Client: My target is a DNA-binding GntR family transcriptional regulator from Micrococcales: MVSNDEVRPAGLTVDLTARVGDQVFRALRTAIVNGELPEGYRLRIRDLADELGTSVMPVREAIRRLEEIGLAEAVPYRGAVVKQLTGEELLNIYGVRRLLEVEAARAGVPHVDGATLEAAESEFTALELAITEQRAVDYLDRDEALLTLLYGASGNPVLVETITALWLRCRNYKIVGATQELTAGHPENLSLYQRQLLDAVASGDADAAGEVTAASIDAAIERIRTAFAG

My starting binder is this nanobody: EVQLVESGGGVVQPGGSLRLSCAASGSIIRFGVLAWYRQAPGKQRELVALIGVLGTTTSADSVKGRFTISRVNAKDTVYLQMNSLRPEDTALYYCYMSESKEPGEPDYWGQGTLVTVSS

How does it sit?

Consultant: Every structure and outcome here is computed, with no binding measured. Numbering is sequential along each chain, not by an antibody scheme.

The binder's Phe31 in CDR1 and Leu54 in CDR2 cover a largely nonpolar helical patch that includes target Ala27, Ala31, Leu48 and Leu52. The CDR2 backbone from 53 to 56 hydrogen bonds to target Glu36. In CDR3, Lys101, Glu102 and Glu105 form salt bridges with target Asp141, Arg29 and Arg26, respectively.

Client: Binder Leu54 rests against target Ala31, Glu36, Leu37, Leu48 and Glu51. Does Leu54Glu enhance binding?

Consultant: No, it greatly reduces predicted binding, leaving no reliable pose. The likely problem is a negative charge among nonpolar side chains and beside two target glutamates.

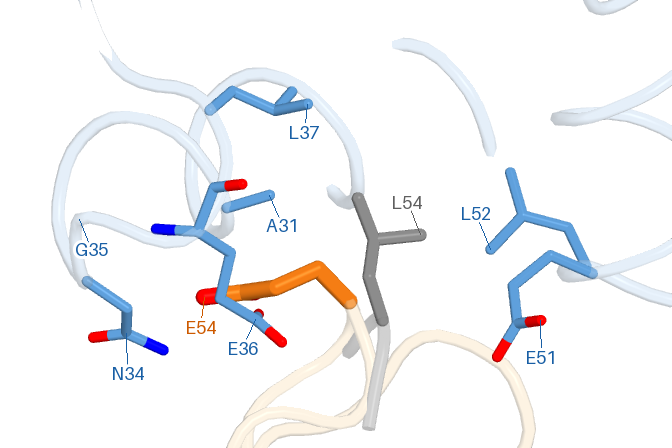
Leu54Glu is laid onto the earlier pose near target Ala31, Glu36 and Glu51, with the old side chain gray, the new one orange and target residues blue. Here and below, any dashes link polar atoms that lie close in one sampled model; a bond that most other predictions lack is treated as absent in the text.

Client: Would you keep or drop Thr56Tyr+Lys101Tyr? Binder Thr56 hydrogen bonds to target Glu36, while Lys101 contacts target Val33, Asn34 and Asp141.

Consultant: Drop it; predicted binding suffers badly, and the binder cannot be placed with confidence. Tyrosine cannot replace the salt bridge, though either change could be responsible.

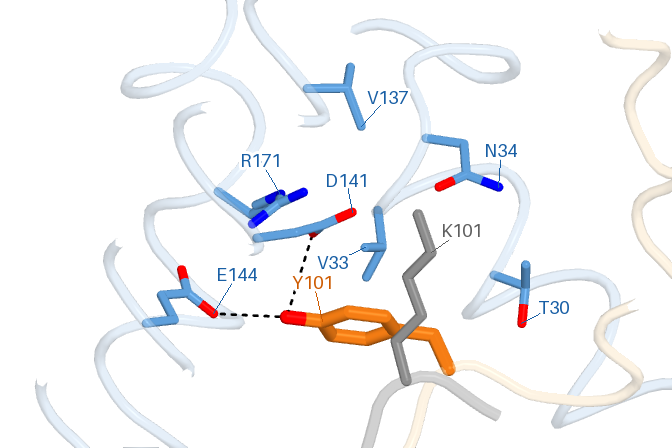
Lys101Tyr is shown with target Val33, Asn34 and Asp141.

Client: Is Arg30Lys+Phe31Leu+Leu54Tyr+Glu105Trp favorable? Binder Arg30 hydrogen bonds to the target's Leu52 backbone, Phe31 and Leu54 cover the nonpolar patch, and Glu105 pairs with target Arg26.

Consultant: No, it is predicted to be very unfavorable. No convincing pose emerges, and with several contacts disturbed together, the cause is unclear.

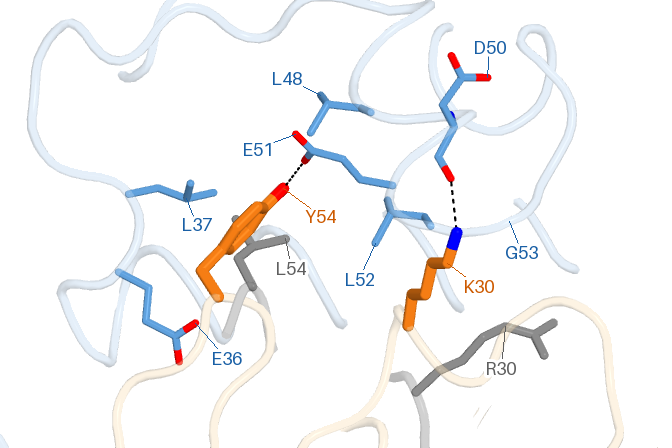
Leu54Tyr and Arg30Lys appear beside target Leu37, Leu48 and Leu52.

Client: Predict the consequence of Val33Ala+Gly55Glu+Pro103Glu+Glu105Tyr. Binder Val33 and Pro103 only graze the target, Gly55 bonds through its backbone to target Glu36, and Glu105 has its salt bridge.

Consultant: Probably much weaker engagement, with no dependable pose predicted. Placing a glutamate beside target Glu36 may contribute, as may losing the bridge.

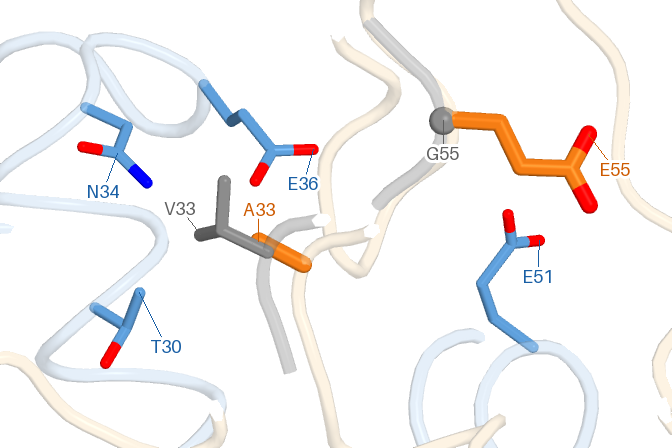
Gly55Glu and Val33Ala are drawn with target Thr30, Asn34 and Glu36.

Client: How does Leu54Phe+Glu99Tyr fare against the current lead, still the starting design? Binder Leu54 sits in the nonpolar patch, and Glu99 brushes target Arg26 and Thr30.

Consultant: It fares better in the predictions and becomes the current lead. The pose shifts. Phe54 keeps leucine's contacts and adds target Leu28 and Leu52, while Tyr99 makes a backbone hydrogen bond to target Thr30. The phenyl ring plausibly fills the pocket more completely, but neither change is tested alone.

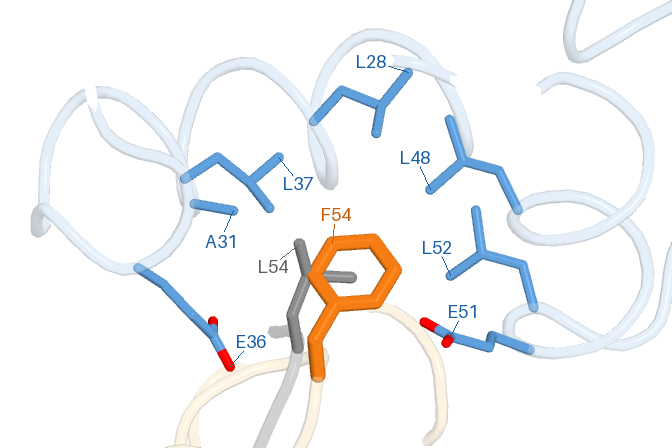
Leu54Phe is shown among target Leu28, Ala31, Leu37, Leu48 and Leu52.

Client: Does Gly26Ile+Val53Pro+Gly55Arg+Glu105Ser enhance binding? Binder Gly26 skims target Leu12, Val53 touches target Ala27, the backbone at 53 and 55 bonds to target Glu36, and Glu105 pairs with target Arg26.

Consultant: No, modelled binding falls sharply, with no trustworthy pose. Proline lacks a backbone NH to donate, so disrupted bonding to target Glu36 is one possible cause.

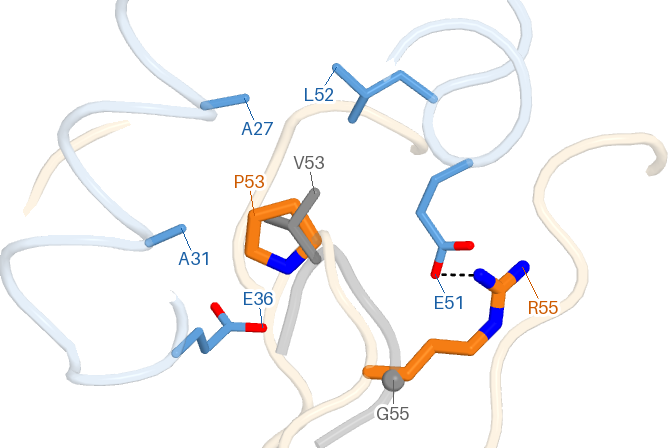
Val53Pro and Gly55Arg appear with target Ala27, Ala31 and Glu36.

Client: Would you keep Phe54Trp+Gly55Asp+Ser100Lys+Tyr108Ile? Binder Phe54 fills the pocket, Gly55 bonds to target Glu36, Ser100 grazes target Arg29 and Thr30, and Tyr108 has no consistent contact.

Consultant: Drop it; predicted binding suffers greatly despite new contacts. In a shifted pose, Trp54 hydrogen bonds to target Glu51, and Lys100 pairs with target Asp141. However, Trp54 loses target Leu37, and Asp55 loses the backbone bond to target Glu36. I suspect that disturbing CDR2 outweighs the gains.

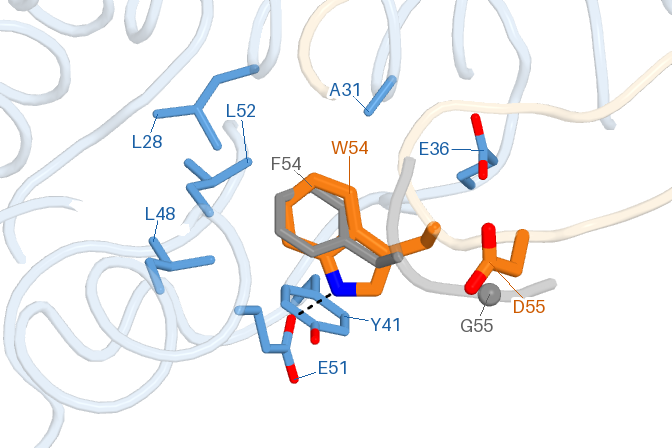
Phe54Trp and Gly55Asp are drawn with target Glu36, Leu48 and Glu51.

Client: Is Gly55Asn alone favorable, given that glycine's backbone bond to target Glu36?

Consultant: It is predicted to be about neutral, so the current lead stays. Asn55 retains the bond, suggesting that glycine is not essential here.

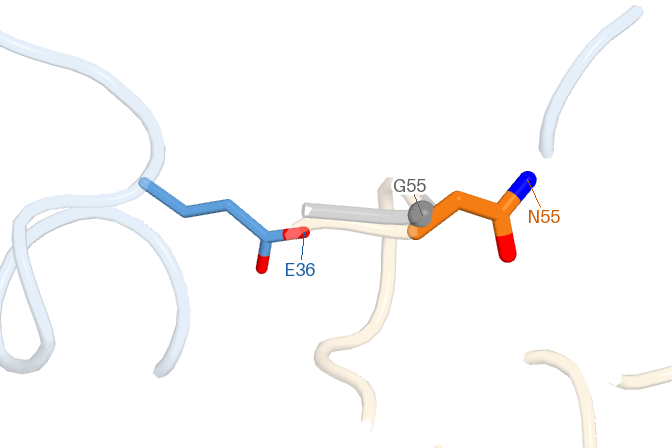
Gly55Asn is shown beside target Glu36.

Client: Predict the consequence of Gly26Asp+Arg30Lys+Phe31Ala+Phe54Ser. Binder Gly26 skims target Leu12, and Arg30 contacts target Leu52. Phe31 covers target Gln23, Val24, Ala27 and Leu52, and Phe54 occupies the pocket.

Consultant: Engagement is expected to be far weaker, and no clear pose remains. Removing both aromatic rings probably strips away much of the nonpolar packing, although the other changes may contribute.

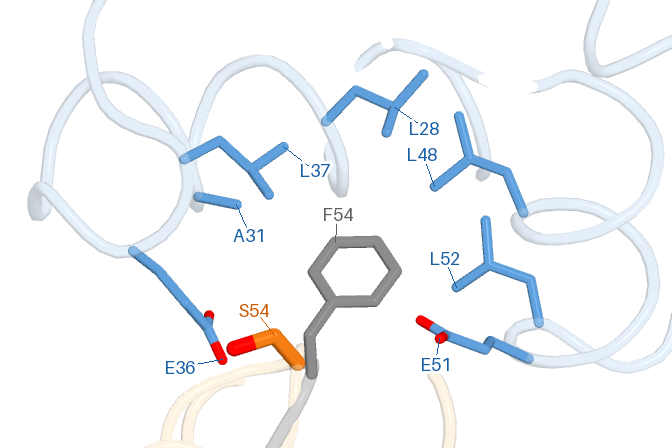
Phe54Ser is laid onto the earlier pose among target Leu28, Leu37, Leu48 and Leu52.

Client: Binder Glu102 forms a salt bridge with target Arg29. How does Glu102Leu fare against the current lead?

Consultant: It fares better in the predictions and is carried forward. Leu102 lies against target Arg29, perhaps using the hydrocarbon part of that side chain. The pose also moves: binder Gln44 reaches target Ser122 and Thr125, and Thr58 reaches target Arg135, while some CDR2 contacts with target Ala27 and Glu36 disappear. The benefit may therefore not be purely local.

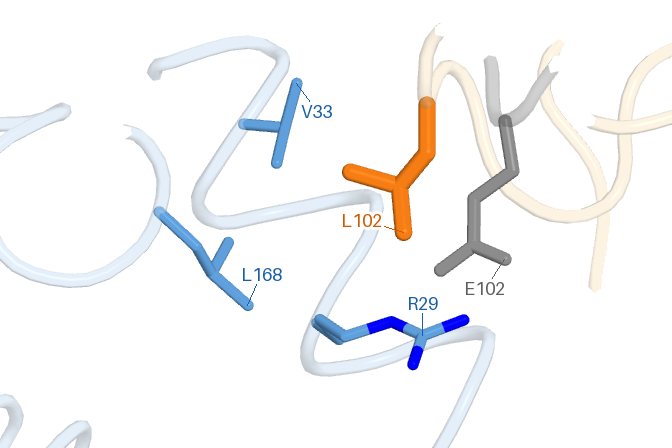
Glu102Leu appears with target Arg29, Val33 and Leu168.

Client: Does Val53Ile+Thr58Trp enhance binding? Binder Val53 now has just its backbone bond to target Glu36, and Thr58 touches target Arg135.

Consultant: No, it reduces predicted binding. Ile53 adds packing against target Ala27 and Thr30, and Trp58 still touches target Arg135. But binder Gln44 loses its contacts, and binder Asp61 loses a backbone bond to target Glu133. The bulky tryptophan may unsettle that edge of the interface, though its effect is not isolated.

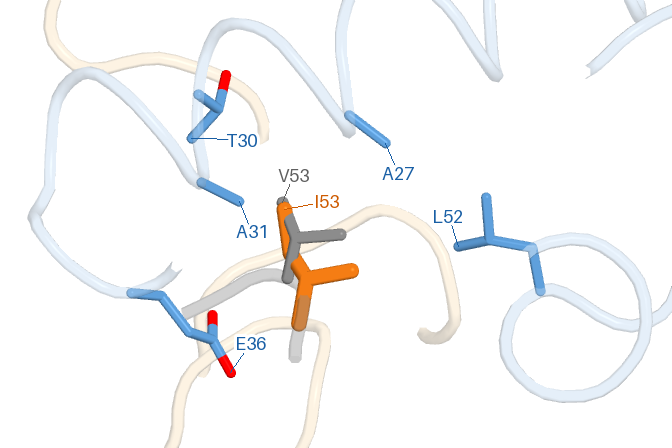
Val53Ile is drawn with target Ala27, Thr30 and Glu36.

Client: Would you keep or drop Gly32Ser+Val53Ile+Ser98Gln+Ser100Asn? Binder Gly32 and Ser98 lack stable contacts, while Val53 and Ser100 make backbone bonds to target Glu36 and Thr30, respectively.

Consultant: Keep it; predicted binding improves, making this the current lead. Ile53 again meets target Ala27 and Thr30, and Asn100 rests on target Arg26. Gln98 only brushes the target, and Ser32 has no lasting contact. As the pose shifts, binder Phe54 and Thr56 recover contacts with target Glu36.

Closer CDR2 packing may help, but the previous design also had Ile53 and also lost the Gln44 contacts, as this one does. Neither feature alone explains the opposite outcomes.

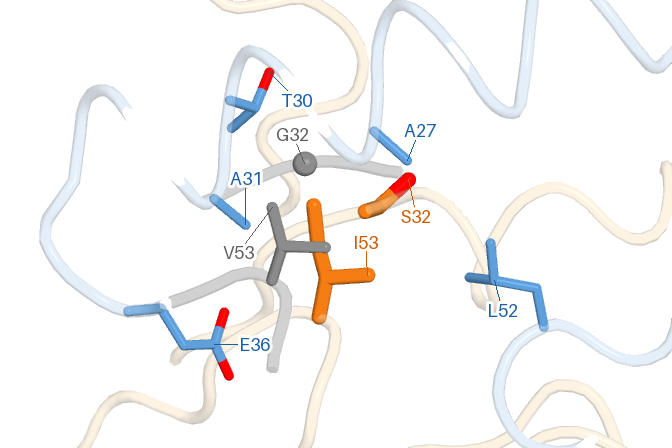
Val53Ile and Gly32Ser are shown with target Ala27, Thr30 and Glu36.

Client: Is Arg30Ala+Gly52Phe+Gly55Asn+Leu102Asp favorable? Binder Arg30 touches target Leu52, Gly52 grazes target Glu36, Gly55 bonds to that glutamate, and Leu102 lies against target Arg29.

Consultant: No, it is computed to be strongly unfavorable, without a credible pose. Asn55 was tolerated earlier, so suspicion falls on the others, perhaps on Phe52 crowding CDR2.

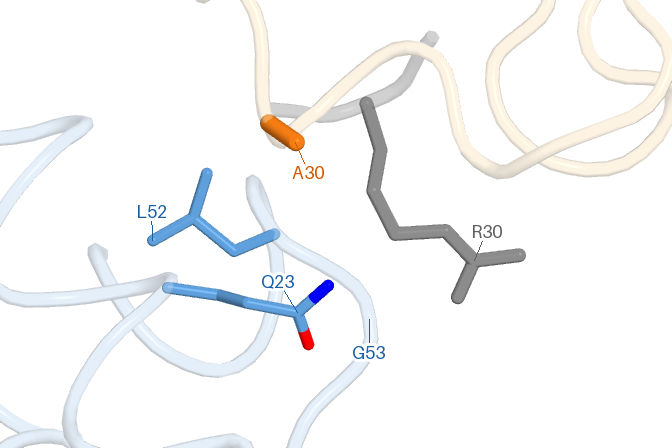
Arg30Ala is laid onto the earlier pose near target Gln23, Leu52 and Gly53.

Client: Predict the consequence of Thr56Lys. Binder Thr56 touches target Glu36 and hydrogen bonds to it through both backbone and side chain.

Consultant: Probably no real change in modelled engagement, so Thr56 stays. The pose shifts, and Lys56 keeps the packing and backbone bond but loses the side-chain bond. That bond seems dispensable, unless the positive charge compensates.

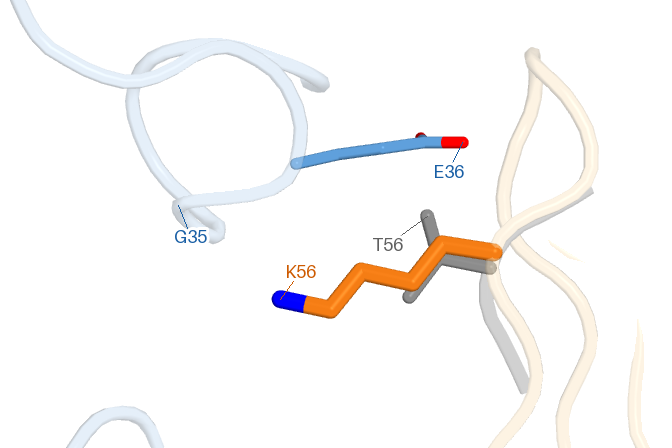
Thr56Lys appears beside target Gly35 and Glu36.

Client: How does Leu102Ile fare, given the leucine's contact with target Arg29?

Consultant: About equally in the predictions, so Leu102 stays. Ile102 keeps that contact, and binder Tyr99 reaches target Arg26 as the pose adjusts. Either aliphatic side chain appears to serve.

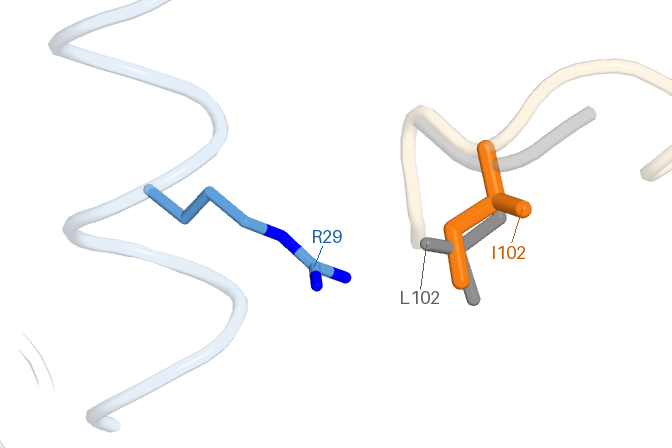
Leu102Ile is drawn with target Arg29.

Client: Does Gln98Ser+Lys101Pro enhance binding? Binder Gln98 brushes target Thr30 and Asn34. Lys101 lies along target Thr30 and Val33, bonds to target Asn34 and pairs with target Asp141, though near the target's positive Arg171.

Consultant: No, it reduces expected binding. In the shifted pose, Pro101 retains only target Thr30, and Ser98 has no regular contact. Losing lysine's polar interactions is the likeliest cause, although proline or the reversion at 98 could also reshape the loop.

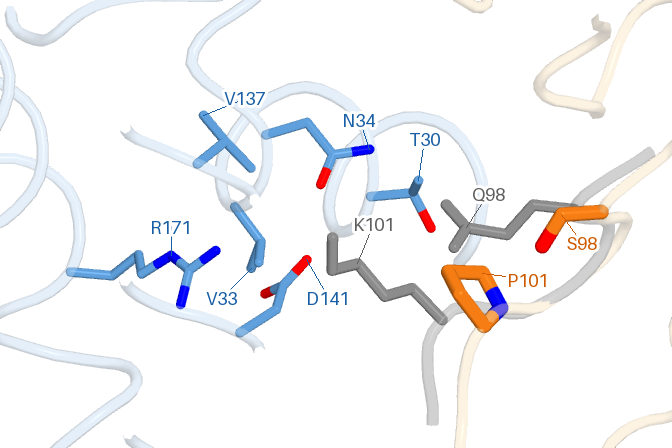
Lys101Pro and Gln98Ser are shown with target Thr30, Asn34 and Asp141.

Client: Would you keep Gly52Tyr+Ile53Tyr+Gln98His+Tyr108Ile? Binder Gly52 and Gln98 make only glancing contacts, Ile53 meets target Ala27, Thr30 and Glu36, and Tyr108 now covers target Leu12 and Val14.

Consultant: Drop it; predicted binding suffers severely, and no reliable pose is found. Two tyrosines may overcrowd CDR2, and removing the ring at 108 may cost packing.

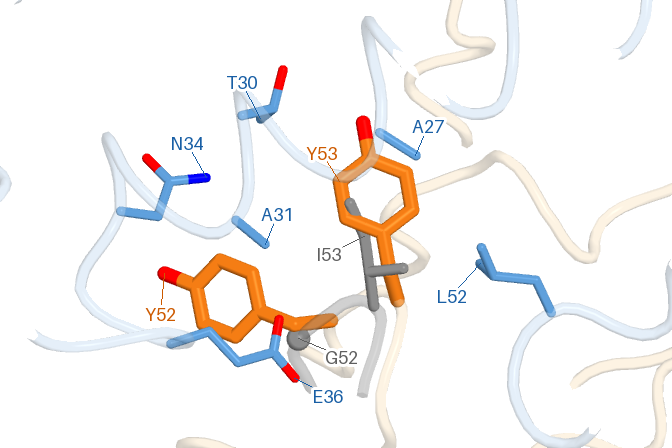
Ile53Tyr and Gly52Tyr appear with target Ala27, Thr30 and Glu36.

Client: Which design is best overall?

Consultant: The current lead, carrying Gly32Ser+Val53Ile+Leu54Phe+Ser98Gln+Glu99Tyr+Ser100Asn+Glu102Leu. It is predicted to bind far better than the start, with a confidently modelled interface. Its sequence is: EVQLVESGGGVVQPGGSLRLSCAASGSIIRFSVLAWYRQAPGKQRELVALIGIFGTTTSADSVKGRFTISRVNAKDTVYLQMNSLRPEDTALYYCYMQYNKLPGEPDYWGQGTLVTVSS

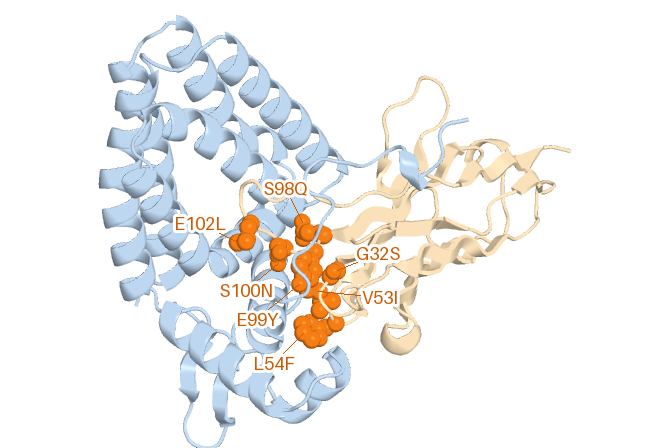
The whole final complex shows the target in pale blue and the binder in pale orange, with side chains that differ from the start as orange spheres.

Client: What does this target want from a binder?

Consultant: The predictions favor nonpolar cover for its helical patch: binder Phe54 in the leucine-lined pocket, flanked by Phe31 and an aliphatic residue at 53. They also favor a backbone from 53 to 56 that hydrogen bonds to target Glu36, with asparagine tolerated at 55 and lysine at 56. In CDR3, they favor Lys101 reaching target Asn34 and Asp141, and leucine or isoleucine at 102 over a salt bridge to target Arg29.

The clearest thing to avoid is glutamate at binder position 54. Serine, tyrosine or tryptophan there, acids at 55, aromatics at 52 or 53, proline at 53, and replacements of Phe31 or Lys101 all accompany weaker predicted binding, but only in combinations, so those warnings are less certain.